The binder, a 64-residue minibinder, covered a largely hydrophobic surface of an alpha/beta hydrolase from Mycobacteriales. This surface comprised a beta strand, the loops around it and several helices rich in aromatic side chains. All structures and binding changes came from computational modelling of the interface, and none were measured.

Target sequence: MPSTQNTRAPFSIAPDTIQGIVIFGTSMDFESQASMDRGCWNGSEFCSPSIDALSAPVSDDWVVDDDFVIAVLGAGFGENVSDEERNFWLKTYRANYTGDEGRRRLRTSTINLRDRDGLEARLNEVKYPVLWLQGTADQVYSVANAEHGISQFTQSPSAELQIVDGGQHFLTASHPDIANTAVRAFVERWT

Starting binder: VGLEELEFDKIILVIGGFDSDDSAVAVAFRGDDAKTYEMTVDGDDLTFTEISEEEAALFLMLFQ

Here is the predicted structure of the unmutated complex.
Amino acid sequence: MPSTQNTRAPFSIAPDTIQGIVIFGTSMDFESQASMDRGCWNGSEFCSPSIDALSAPVSDDWVVDDDFVIAVLGAGFGENVSDEERNFWLKTYRANYTGDEGRRRLRTSTINLRDRDGLEARLNEVKYPVLWLQGTADQVYSVANAEHGISQFTQSPSAELQIVDGGQHFLTASHPDIANTAVRAFVERWT
Amino acid sequence: VGLEELEFDKIILVIGGFDSDDSAVAVAFRGDDAKTYEMTVDGDDLTFTEISEEEAALFLMLFQ
């Protein structure tokens, strides 16, 4: 993942165009030792075996390995993914990651996850309200990491972190009513 | 499409999932109406593709 493709991070849209940003259970850091020290997952350990496995070209009828998808669902939904949710996401990943093109795209996305530059150097450029929702059951990125990240919006007129008890990494799926209510309140307040 | 092709007064960005560097959901308001877009960063360009609110929730859960 070349760092040059990230020079226009989402925060780089003209400031008077953006009225606010809502963050659901993600990280402003890259997959760093500092983030792991704050309780986040080991992103390289998760990503690197898949990146290696995706190195060689594949046939047109190849699809992403179900074990990879199951690992992603475990990270995103925790232990309580239903059979219906699992089957839906297996189908969705197979549809999105098919053939050699699918292999290349999945590998690129996984490299981007492992090797991204992160956004921490850009957080002080944000001059609009920020709402960050973070689940306590998130196995990927921790509450401590969200606390660290929200504190870096030093130029924002309102940088607020909302902790969702029991919230998973895929927070909009695990707690949709809380997520929708928070977004609606944020939009009403700041637009 | 590009930013200049959107008709809006205001934008709220929504990010989540695994990789926040290159993409977001953009909710673009014009008066009381809103449209939801997938926004991706491609080099120096921003690309907006209209999606439903349901698709936006799925977008935040996929690798992008």

The binder's first strand paired with the target's backbone from T17 to F24. In the following loop, binder F18 sat among target W41, V72, L113, V140, H169 and F170, while binder D21 met the target loop from R116 to L119. The binder's C-terminal helix and tail lay against the target's helices. Each mutant was made from the baseline, the best design up to that point, and compared with it.

## Mutant 1: F18P

The predicted binding call for F18P was a large loss. Binder F18 had filled an aromatic and aliphatic pocket and hydrogen-bonded through its backbone to target Y141. With proline, the binder could not be placed reliably. Proline lacks both the aromatic ring and a backbone NH, so it probably emptied the pocket and distorted the loop. The starting design remained the baseline.

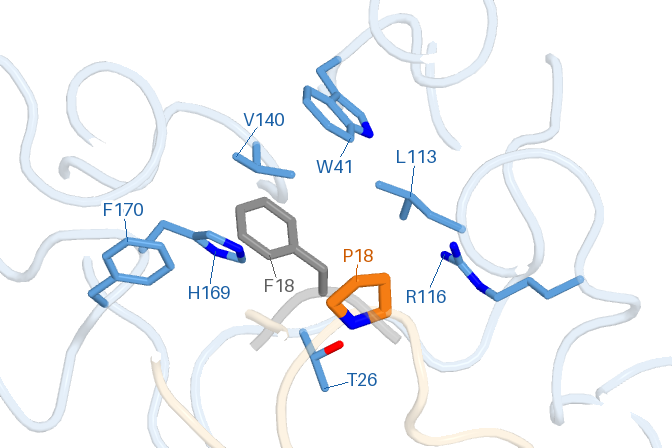
F18P, with the old side chain in gray, the new one in orange and target residues including W41, L113, V140 and F170 in blue. Throughout, dashed lines are the polar contacts of just the one model drawn; some don't hold up in repeat predictions, and the text doesn't count them.

## Mutant 2: M61Q/F63L

M61Q/F63L was annotated as affinity-reducing in the prediction and was dropped. In the binder's helix, Q61 kept target W89 and F170, lost A173 and hydrogen-bonded to Y93. In the tail, F63 had lain against target F68, S109, T110 and L113, whereas L63 only grazed T26 in a shifted pose. The displaced tail may have mattered, but neither mutation could be blamed alone.

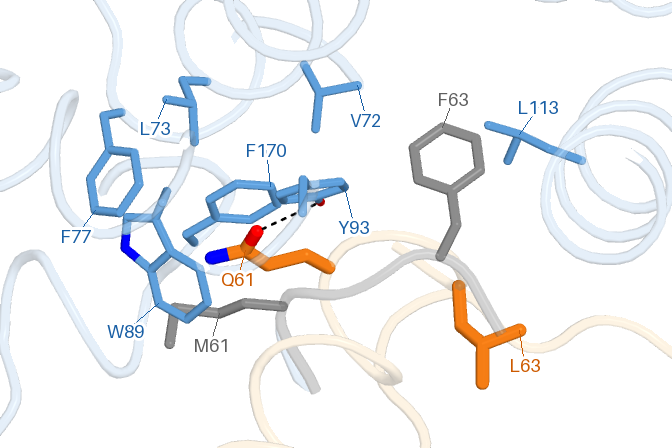
M61Q/F63L with target W89, Y93, L113 and F170.

## Mutant 3: I15L/D21N

It seemed that I15L/D21N, placed in the baseline, was unfavorable to predicted binding. On the binder's first strand, L15 added target I23 but lost the backbone bond to F24. In the loop, N21 retained target L119 while losing R116 and the hydrogen bonds to the D117 and G118 backbone. Aspartate's charged carboxylate may suit those backbone groups better than a neutral amide does. The pair was not kept.

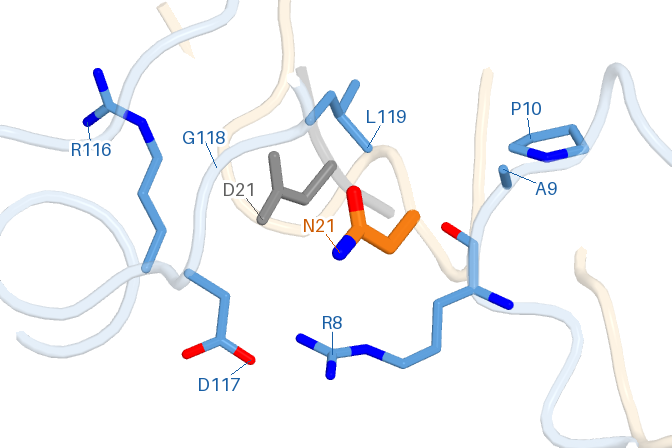
D21N beside target R116, D117, G118 and L119.

## Mutant 4: L13I/S20Y/V41I/F63N

The computed call for L13I/S20Y/V41I/F63N was a large loss of binding, so the baseline stood. On the binder's strands, I13 lost target P10 and I21, while I41 added A9, P10 and I13. Loop residue Y20 traded a hydrogen bond to target S27 for contact with P2, N112 and R116. The polar N63 left the tail's hydrophobic site. The binder shifted and its G17 lost its bonds to target T26 and H169, damage that the new packing apparently could not offset.

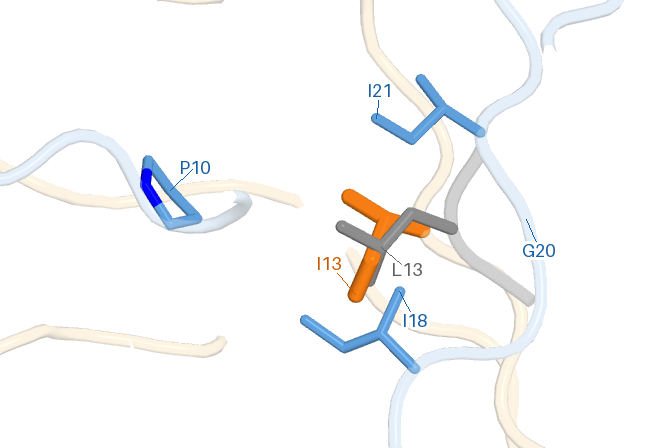
L13I with target P10, I18, G20 and I21.

## Mutant 5: D21Q/F48Y

The modelled annotation for D21Q/F48Y was affinity-reducing. Binder Q21 still lay on the same target loop and bonded to G118, but no longer to D117. Position 48, on the binder's fourth strand, had no lasting target contact as either residue. This again suggested a preference for aspartate at 21, although an indirect effect of F48Y remained possible. Neither was retained.

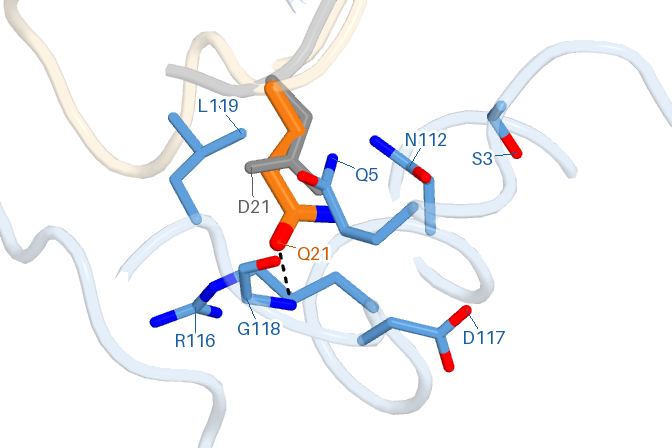
D21Q near target N112 and the loop from R116 to L119.

## Mutant 6: I11M/I15L/L58R/Q64N

I11M/I15L/L58R/Q64N appeared favorable to predicted binding and became the baseline. On the binder's first strand, M11 added target I18, and L15 reached F11 and I23 while preserving the backbone bonds to V22 and F24. In the helix, R58 lay on target F88 and W89 as leucine had. The terminal N64 gained a backbone hydrogen bond to target S109. Fuller hydrophobic packing along the strand was a plausible reason, though no mutation was isolated and I15L had also been in a losing pair.

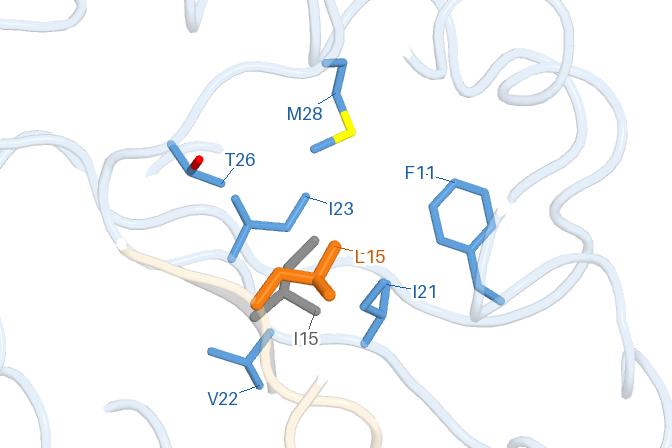
I15L among target F11, I21, V22 and I23.

## Mutant 7: L15M/A24E/L62W/F63M

For L15M/A24E/L62W/F63M, the predicted call was a large loss, and the set was discarded. Binder L15 had packed beside the target strand, A24 had brushed target P10, and L62 and F63 had held the tail against the target's helices. No dependable pose emerged afterward, so the effects of the added charge and the reshaped hydrophobic side chains could not be separated.

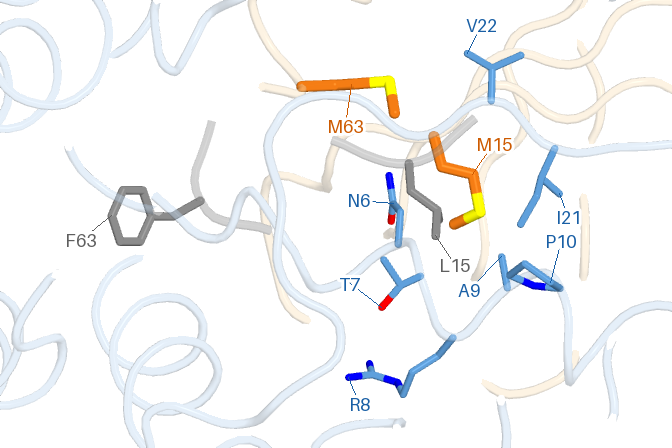
L15M/F63M with target R8, P10, I21 and V22.

## Mutant 8: M39Q/M61Q

M39Q/M61Q was annotated as strongly affinity-reducing in the model. On the binder's third strand, Q39 left target P10 for A9 and a backbone hydrogen bond to N6. Binder Q61 kept only target W89. The pose moved, separating binder F18 from target W41. Making both methionines polar may have loosened the fit, but their individual shares were unknown. The baseline was unchanged.

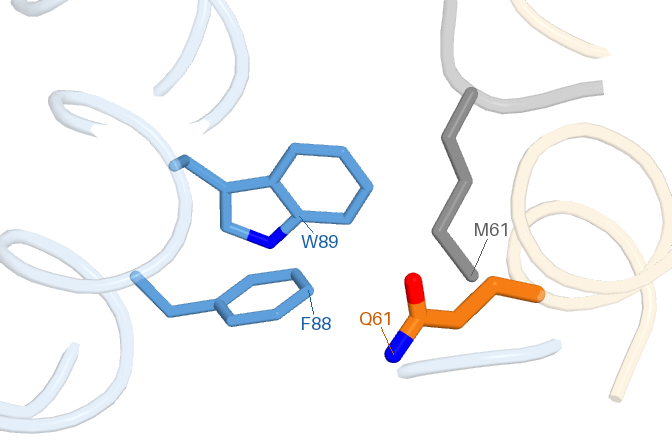
M61Q beside target F88 and W89, with the old binder laid onto the new pose.

## Mutant 9: M61Q/L62M

Placed in the baseline, M61Q/L62M seemed favorable to computed binding, and both mutations were carried forward. Binder Q61 kept target W89 and F170 and added F77, giving up A173 and a backbone bond to Y93. Neighboring M62 moved from target Y93 to W89, whose ring suits a flexible, sulfur-containing side chain. Since M61Q had also appeared in losing mutants, the result probably depended on its partner mutation.

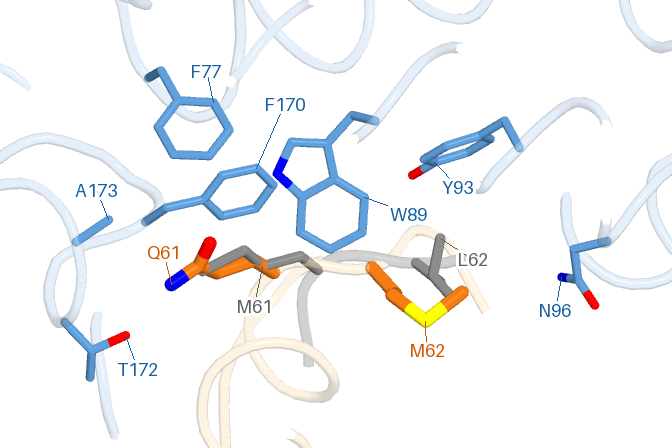
M61Q/L62M among target F77, W89, Y93 and F170.

## Mutant 10: L13V

The modelled binding call for L13V was a loss. Binder V13 preserved the strand pairing with target G20 and V22 and the contact with I18, but no longer reached P10. Binder F18, S20 and D21 also lost hydrogen bonds. Valine was probably too short to fill this space, and leucine stayed.

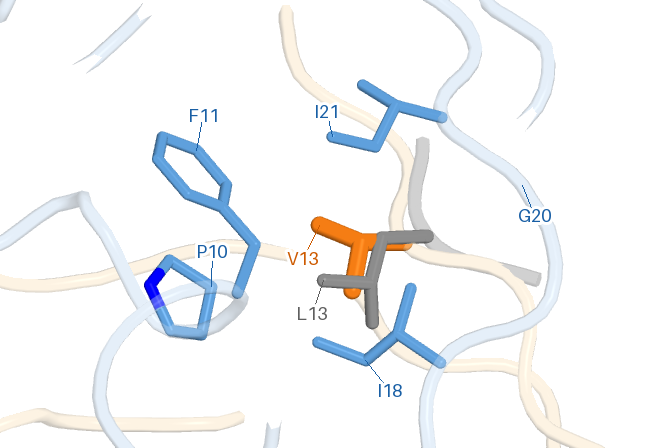
L13V near target P10, F11 and I18.

## Mutant 11: M11D/G43T/R58I/L60V

The predicted annotation for M11D/G43T/R58I/L60V was strongly affinity-reducing. Binder M11 had paired with target T17 and Q19, and R58 had rested on F88 and W89. Loop residue G43 and helix residue L60 had made only marginal contact. The mutant had no trustworthy pose and was dropped. Aspartate, a poor strand former, may have upset the pairing, but the cause was unresolved.

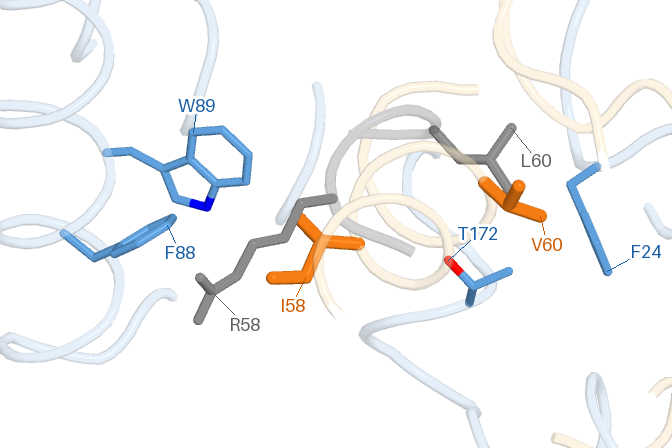
R58I/L60V with target F24, F88, W89 and T172, the mutant laid onto the earlier design's pose.

## Mutant 12: G17L/D21N

G17L/D21N looked unfavorable to predicted binding and was not kept. In the binder's loop, L17 touched target F24 but lacked glycine's backbone bonds to T26 and H169, and N21 let go of target G118 and L119. As the pose shifted, binder F18 lost target W41 and V72. A side chain at 17 may have prevented the close approach that seated this loop, though D21N could also have contributed.

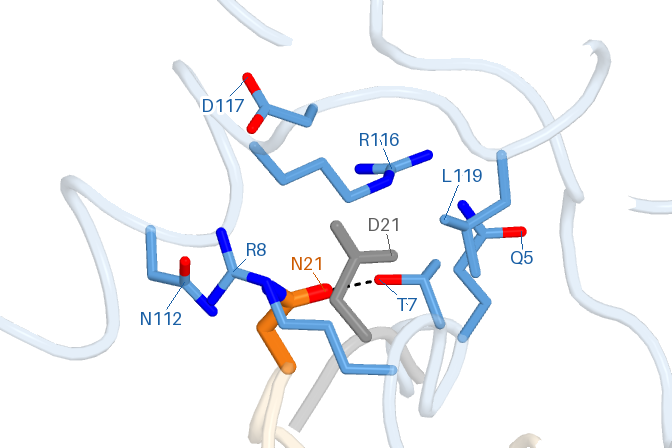
D21N with target R8, N112, R116 and D117.

## Mutant 13: L3V/F8E/L13I/A24K

The computed call for L3V/F8E/L13I/A24K was a large loss of binding. Binder F8, in the N-terminal loop, had covered target T17, and L13 had met P10 and I18. Binder L3 and A24 had made little or no contact. The new complex was too uncertain to explain the result, although L13I had now appeared in two heavy losses. The baseline held.

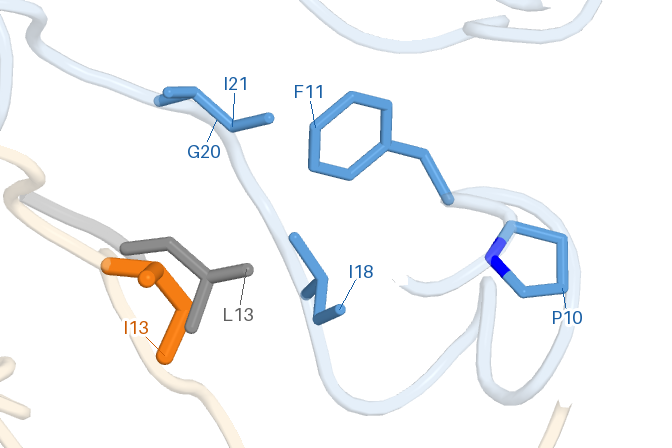
L13I beside target P10, F11, I18 and I21.

## Mutant 14: F63L

F63L was annotated as affinity-neutral in the prediction. In the binder's tail, L63 kept target F68, S109 and L113 and the backbone bonds to Y93 and Y97, while giving up packing against V72, Y93, L106 and T110. A smaller hydrophobic side chain apparently sufficed when the tail stayed seated, as it had not in mutant 2. The baseline retained F63.

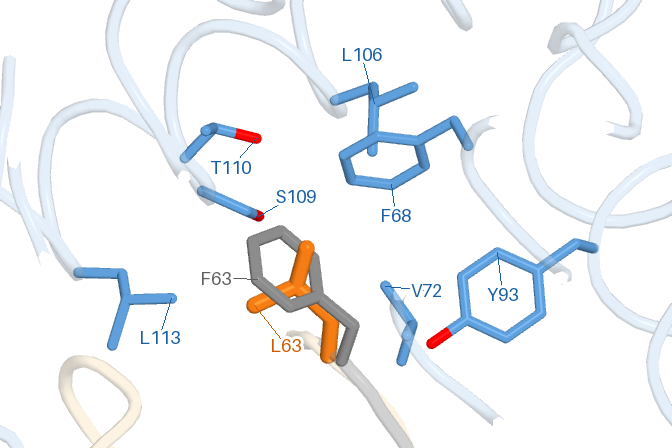
F63L among target F68, V72, Y93, S109 and L113.

## Mutant 15: M11P/G16A

It seemed that M11P/G16A was highly unfavorable to modelled binding, and it was discarded. Binder M11 had paired with the backbone of target T17 and Q19, and loop residue G16 had skimmed F24 and T26. No reliable placement remained. Proline cannot donate a backbone hydrogen bond and may have broken the pairing, while alanine may have strained the loop.

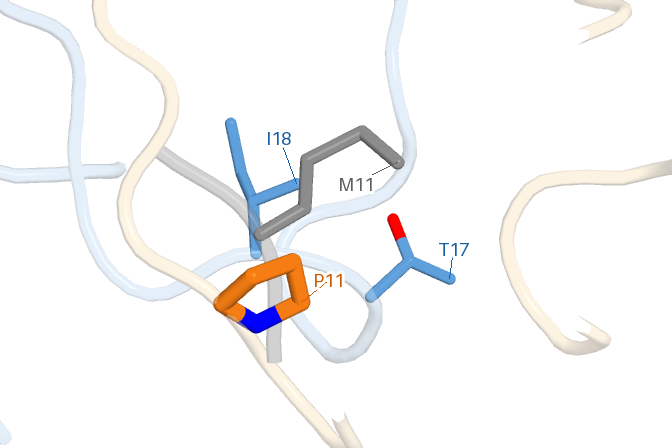
M11P next to target T17 and I18.

## Mutant 16: Q61E/N64S

The predicted binding call for Q61E/N64S was a loss. Binder E61 still touched target W89 and F170, but lost F77 and brought a negative charge close to E85. At the binder's end, S64 lacked the backbone bond to target S109. Charge repulsion and a looser tail were both plausible causes, and neither mutation was kept.

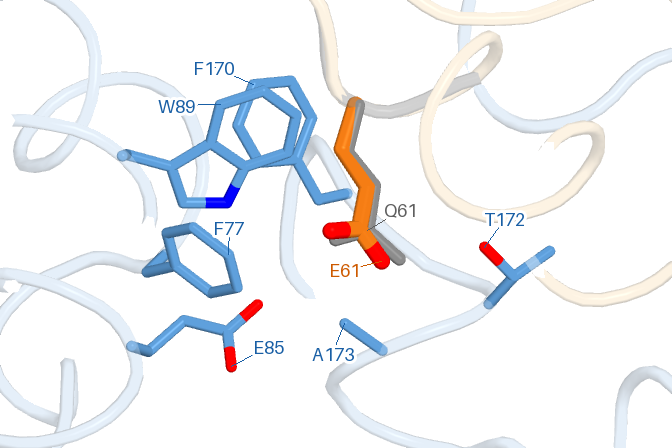
Q61E near target F77, E85, W89 and F170.

## Mutant 17: L60I

The computed annotation for L60I was strongly affinity-reducing. Binder L60 had only brushed target F24, F170 and T172, and I60 settled against F24, so local contacts did not explain the loss. Farther away, binder S20 and D21 lost their hydrogen bonds to target T26 and G118. Beta-branched isoleucine may have disturbed the binder's helix and, indirectly, the loop. Leucine was retained.

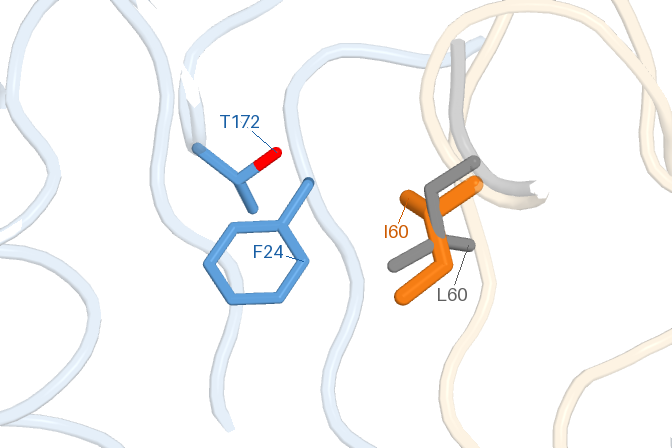
L60I with target F24 and T172.

## Mutant 18: V14I

V14I appeared favorable to predicted binding and became the baseline. This residue on the binder's first strand lay against target F24 both before and after. Elsewhere, binder D19 gained target R116, D21 regained its bond to D117 and Q61 reached A173, although the tail lost backbone bonds to target Y97 and S109. The slightly larger side chain may have improved how the strand sat against the target.

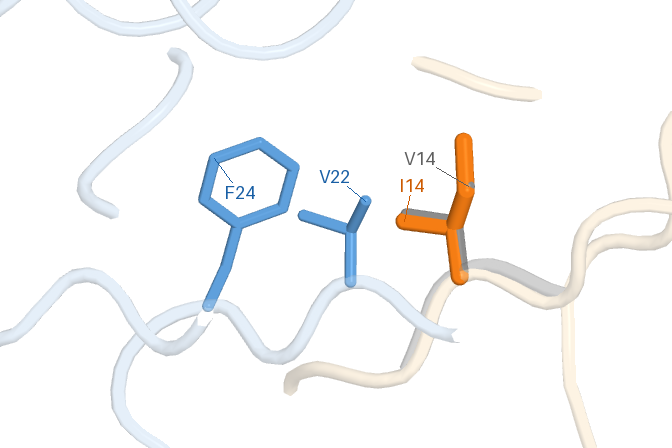
V14I beside target V22 and F24.

## The resulting design

Mutant 18 was the best design overall, with far better predicted binding than the start and a confidently modelled interface. It carried I11M/V14I/I15L/L58R/M61Q/L62M/Q64N.

Final binder: VGLEELEFDKMILILGGFDSDDSAVAVAFRGDDAKTYEMTVDGDDLTFTEISEEEAARFLQMFN

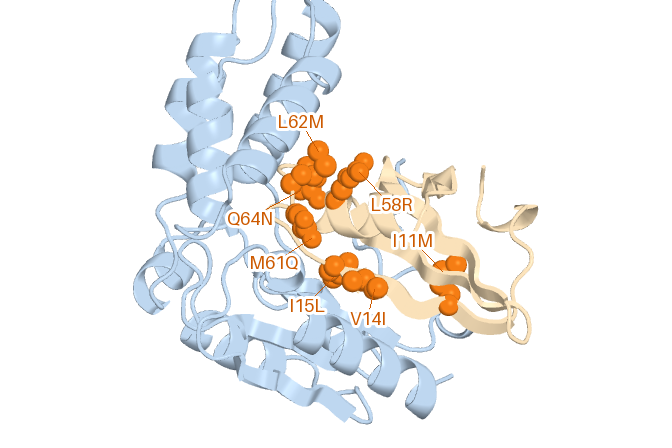
The whole final complex, with the target in pale blue, the binder in pale orange and side chains that differ from the start as orange spheres.

## What the target wanted

The predictions favored a binder strand that paired with the target's backbone from Q19 to F24 and carried ample hydrophobic side chains: methionine at 11, leucine at 13 and 15, and isoleucine at 14. Single mutations supported leucine over valine at 13 and isoleucine over valine at 14. The choices at 11 and 15 were tested only in groups.

In the binder's loop, they favored glycine at 17 for backbone bonding, phenylalanine at 18 for the pocket around target W41 and F170, and aspartate at 21 for the backbone of target D117 and G118. In the helix and tail, they favored leucine at 60, the uncharged Q61 and M62 together against target W89, and a hydrophobic residue at 63 facing target F68 and L113, where leucine could roughly match phenylalanine.

The clearest things to avoid were proline at binder position 18, valine at 13 and isoleucine at 60, even though that last position made little direct contact. With less certainty, because they came with other mutations, the predictions also disfavored proline or aspartate at 11, isoleucine at 13, bulk at 17, amides at 21, polar residues at 39 and 63, and a negative charge at 61 near target E85.